The target is histidyl-tRNA synthetase from Ligilactobacillus equi, possibly a single domain of it.

Target sequence: MKKMIWGLILAGLCWELFTMSAFADEVMVNKRIETDNISYDIQSYEIIRSRDLPKKLRQKKQDFLILKLKVEVDEAGDGVSDKKTYNQLDNNLKLVSGVTELTPILKDSFFDENQVLPLLRKAEAFKGVSYKLPEKLAYGQTYHYKLAYEVGADDNIDLAFDDYKYKQVISLTKTPSKNGVTVPWEE

Starting minibinder sequence: MEEFTPEERRRIFEKARRLAEEEGFEDLPNAQVVLLYALLKRKGFGEEAASILERSGAGSSSAEERYDLYKALAELAEKVSPEDVREILEE

All structures and binding effects here are computed estimates, and only experiments could confirm them.

Adding D27N, N30E, Y37V and Y70L to the binder should make binding much weaker. In the starting design, Y70 lies against target K94, V96, V99 and E101 and hydrogen-bonds to E101, while binder Y37 rests on target W185. The candidate cannot be placed reliably, so its contacts are unknown, but losing both aromatic rings is a plausible cause. The starting design remains the template.

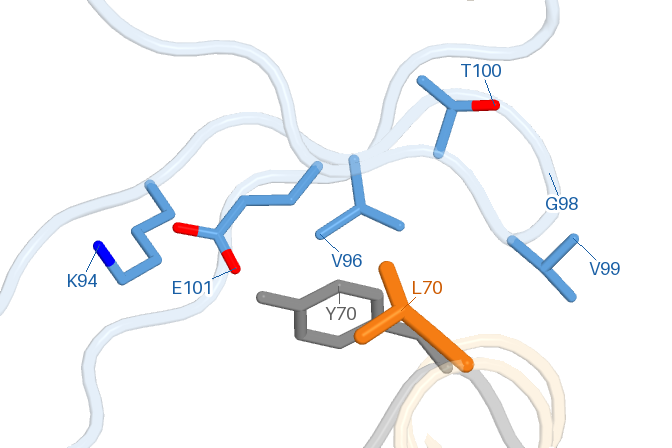
Y70L among target K94, V96, V99 and E101, with the old side chain gray, the new one orange and target residues blue. Each close-up shows one of several predicted models, with close polar atoms joined by dashes; a bond that most other predictions lack is treated as absent in the text.

E23M, F25L and Y70L together are predicted to impair binding. Again no dependable pose emerges. Leucine cannot supply the Y70 hydrogen bond, and F25L removes a loop ring that lay against target V181 and P184. Y70L is common to both candidates, though isolated in neither.

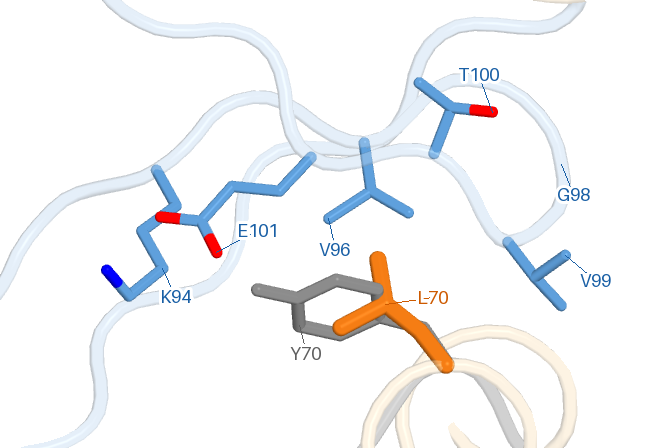
Y70L beside target V96, V99, T100 and E101.

If E23R, Q32R, G57M and A74K are introduced, the predicted verdict for binding is improvement. The pose shifts, and helix 2 trades the packing of Q32 on target L10 for a salt bridge from R32 to target E113. Binder R23 and M57 make no lasting contact, and K74 only grazes target E101. The new charge pair is the likeliest contributor, but all four mutations arrive together and all enter the template.

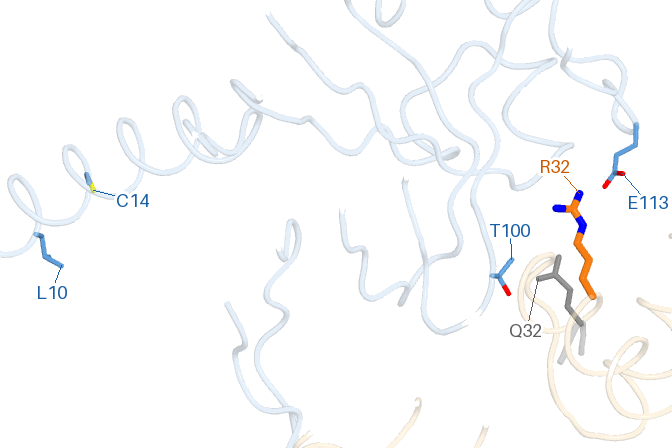
Q32R with target L10, C14, T100 and E113.

Adding F13E, R66N, K71R and K74N should weaken binding. Short, neutral N66 gives up the salt bridge to target D158, and E13 loses most of the contact F13 had with target E113. Binder R71 preserves the bridge to target D162, N74 has no stable partner, and Y67 leaves target V96. Making the binder more negative probably suits this acidic surface poorly.

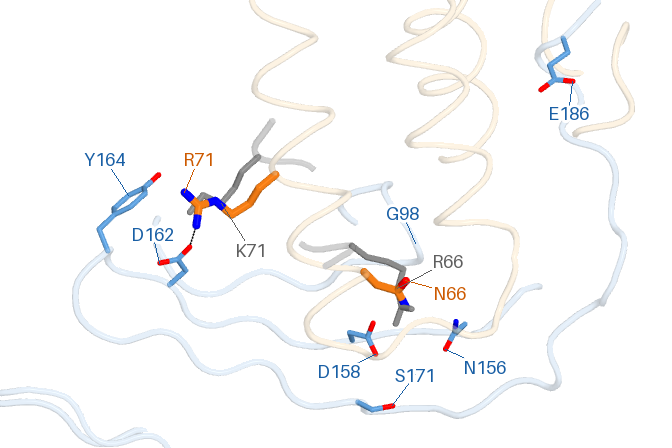
R66N and K71R near target N156, D158 and D162.

F13R, S61D and E64Q are not expected to move binding appreciably. Binder R13 still lies against target E113 and adds a salt bridge, whereas Q64 forfeits the bridge to target K167, and D61 finds no partner. Elsewhere, binder V34 gains target W185 and A63 leaves target D158. Gains and losses may cancel, and the template stays as it is.

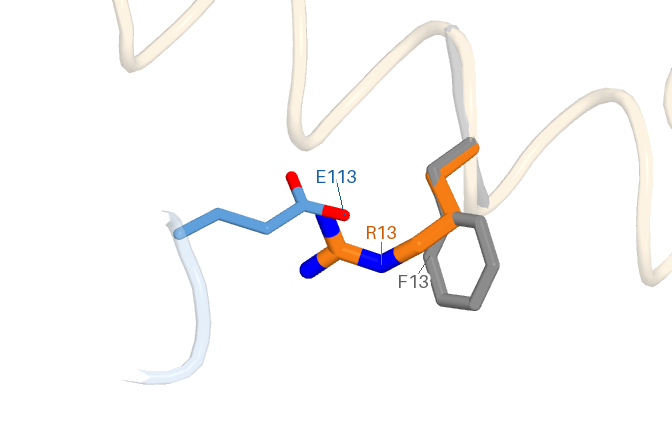
F13R beside target E113, with the old binder laid onto the new pose.

With F13M, D27I, P29E and K71F, the computed verdict is impaired binding. Binder I27 gains packing on target G152, and E29 on target T100 and L102, but the new carboxylate sits close to target E150. F71 cannot keep the salt bridge to target D162, and M13 only brushes target E113. Repulsion and the lost contacts may outweigh the added packing.

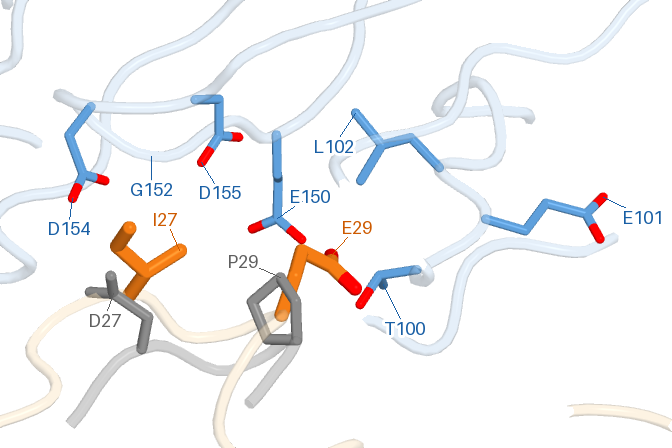
P29E and D27I near target T100, L102, E150 and G152.

Adding F25R, Y67N and L73F should make binding much tighter. Binder F25 has no stable contact in the current template, whereas R25 lies along target P184 and W185, as arginine's long chain and flat tip often do on rings. F73 keeps the contact with target V99. N67 retains only target V169, giving up the tyrosine's broad packing and its hydrogen bond to target D162, and the bridge from binder D68 to target K167 goes too.

The pose shifts, bringing binder F13, R23 and E26 against target N114, W185 and K61, respectively. The gain may come from this reseating, which trades helix 4 contacts for new ones on helix 1 and the following loop. No single mutation can be credited, and all three join the template.

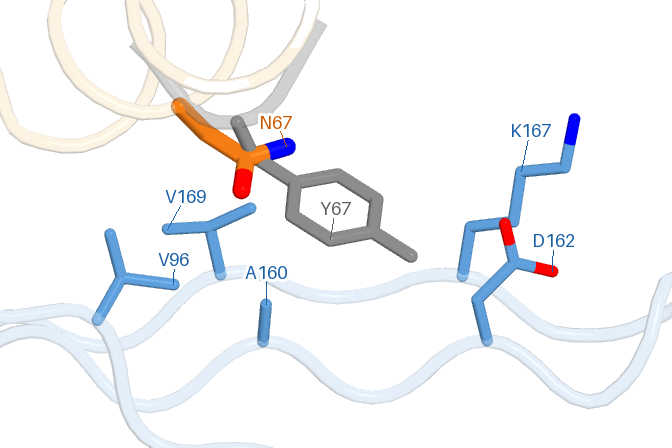
Y67N with target V96, A160, D162, K167 and V169.

R9Y, R17Y, E26W and Y70F are predicted to impair binding severely. Neither new tyrosine holds the target, so R9's contacts with target F111 and E113 vanish, along with R17's hydrogen bonds to target N114 and the K60 backbone. W26 and F70 still pack, but lack the salt bridge to target K61 and the hydrogen bond to target E101, respectively. Aromatic bulk seems a poor substitute for these polar links.

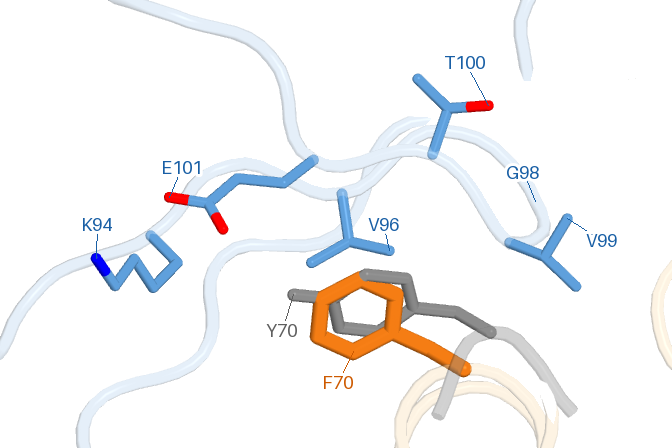
Y70F among target V96, V99, T100 and E101.

If R23A, P29E and Y70F are introduced, the modelled result is a large loss of binding. Binder A23 no longer reaches target W185. P29 had nestled against target T100, L102, E150 and V151, with a backbone hydrogen bond to T100; E29 instead bonds to the target backbone at V151 and G152. Nearby, binder E26 and L28 lose contacts, suggesting that the proline positions this whole stretch. F70 again lacks the hydroxyl for target E101.

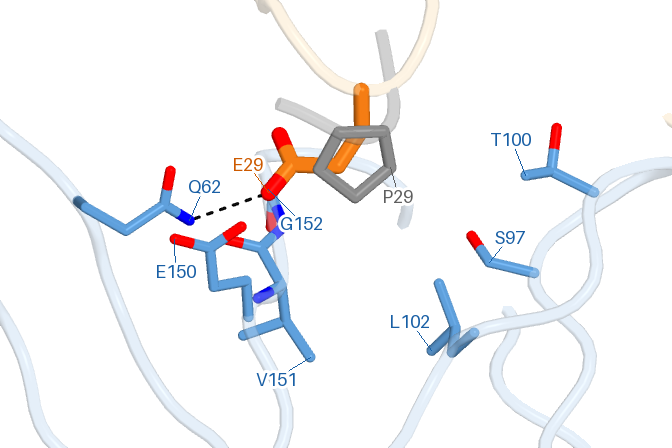
P29E near target T100, L102, E150, V151 and G152.

Adding R17Y, L28I and Y37W should leave binding far weaker. Y17 again loses the arginine's hydrogen bonds, and I28 drops the backbone bond to target Q62. The larger W37 sits on target P184 rather than W185 and E186. Binder R9, F13 and R23 also lose packing, so the disturbance appears to run along helix 1.

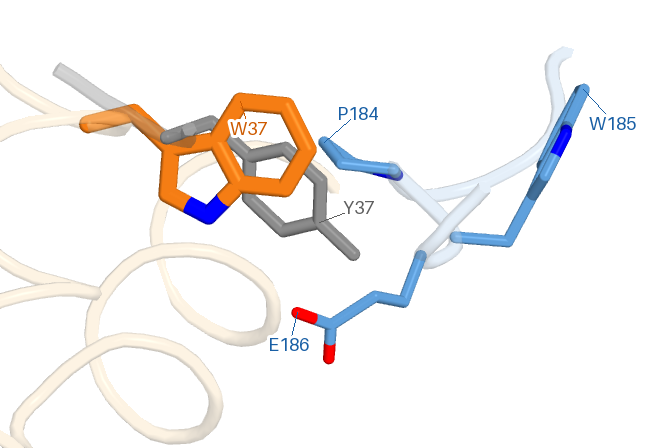
Y37W beside target P184, W185 and E186.

R17K, R66N and F73Y are expected to impair binding sharply. The pose is too uncertain to show why. Lysine keeps the charge of binder R17 but has less capacity for hydrogen bonding, N66 cannot form a salt bridge with target D158, and Y73 adds a hydroxyl to a ring that lay on hydrophobic target V99. Any of these could contribute.

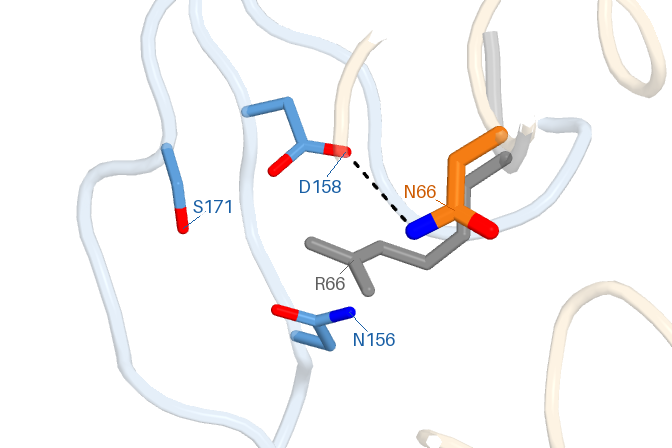
R66N with target N156, D158 and S171.

With F13E, E26I, D27E and R32H, the predicted verdict is strong impairment. Target E113 loses its salt bridge with binder R32 and now faces a like charge in E13. Binder I26 and E27 let go of target K61 and G152, and P29 loses its backbone bond to target T100. Poorer charge matching is a reasonable explanation, consistent with the earlier F13E candidate.

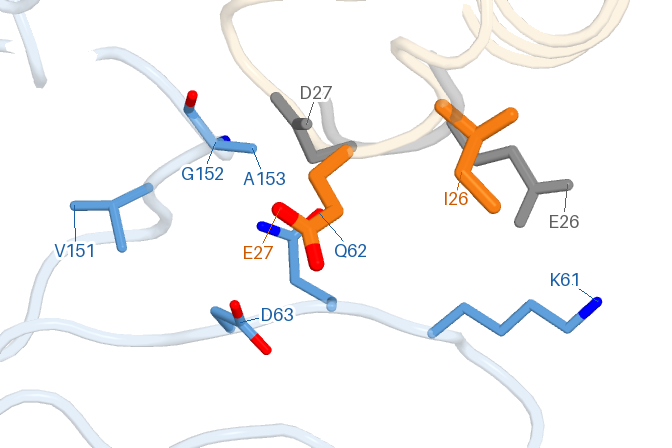
D27E and E26I near target K61, Q62 and G152.

Adding P29I, Y37F and L53F should weaken binding greatly. The pose shifts: I29 leaves target T100 and L102, F37 leaves target E186, and F53 moves from target W185 to V181, V183 and P184. New contacts form, including binder K41 on target W185, but the bridge from binder E26 to target K61 breaks. The extra packing apparently cannot repay the lost seating.

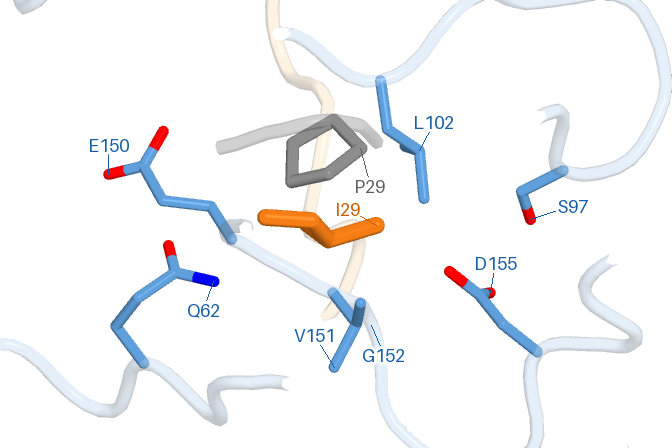
P29I among target L102, E150, V151, G152 and D155.

R25K, P29A, I52V and G59E are computed to impair binding heavily. K25 does not hold target P184 and W185, hinting that arginine's shape matters beyond its charge. A29 only skims the proline's site, and E59 loses the glycine's backbone bond to target S177. Binder position 52 stays marginal to the interface.

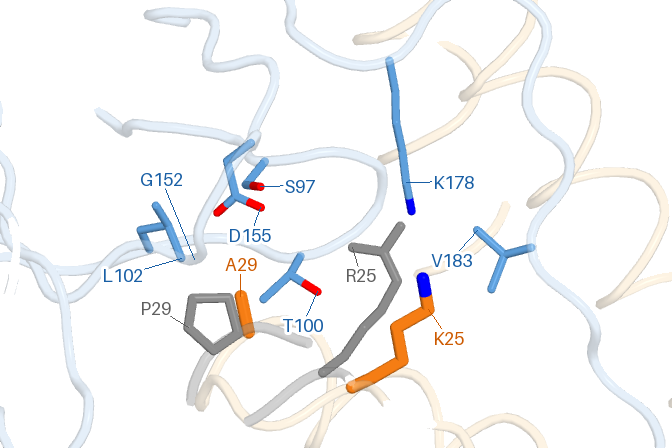
P29A and R25K near target T100, L102, D155 and V183.

If D27F, V33F and E54I are introduced, the prediction is much weaker binding, with no trustworthy pose. In the template, V33 fits against target V99 and W185, D27 rests on target G152, and E54 hardly reaches target V183. Phenylalanine may be too bulky at 27 or 33, though there are no new contacts to confirm it.

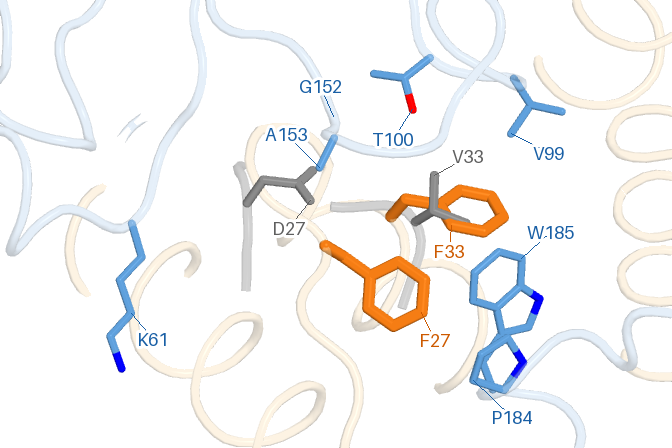
D27F and V33F near target V99, G152 and W185, with the candidate laid onto the template's pose.

The best design overall carries E23R, F25R, Q32R, G57M, Y67N, L73F and A74K. It is predicted to bind far better than the start, with a confidently modelled interface.

Final sequence: MEEFTPEERRRIFEKARRLAEERGREDLPNARVVLLYALLKRKGFGEEAASILERSMAGSSSAEERNDLYKAFKELAEKVSPEDVREILEE

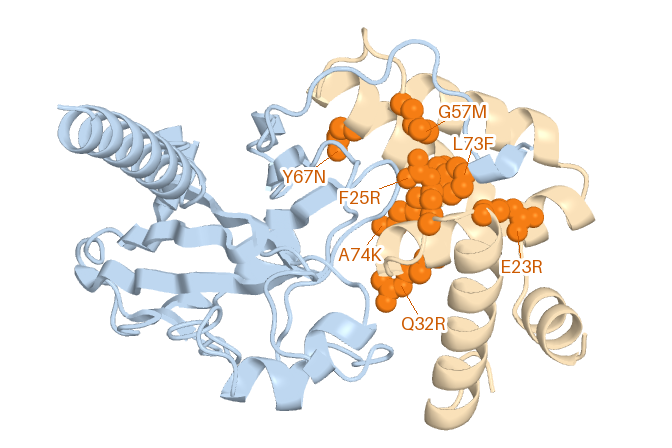
The final complex, with the target pale blue, the binder pale orange and side chains that differ from the start as orange spheres.

The predictions favor a binder that covers target V99 and W185 with fitted hydrophobic side chains, here V33, V34, Y37, L53 and F73, while binder R23 and R25 lie against W185. They favor proline at binder position 29, against target T100 and L102, and tyrosine at 70, offering both a ring for target V96 and V99 and a hydroxyl for target E101. A large ring at binder position 67 appears dispensable.

Around this core, they favor matched polar groups: binder R9 and R32 for target E113, R66 for target D158, K74 for target E101, E26 for target K61, and R17 for target N114 and the K60 backbone. Since every candidate combines mutations, these individual preferences are inferences. On that footing, the predictions disfavor acidic residues at binder positions 13 and 29, replacing the interface arginines, removing the Y70 hydroxyl, and adding bulk at 33, 37 or 53.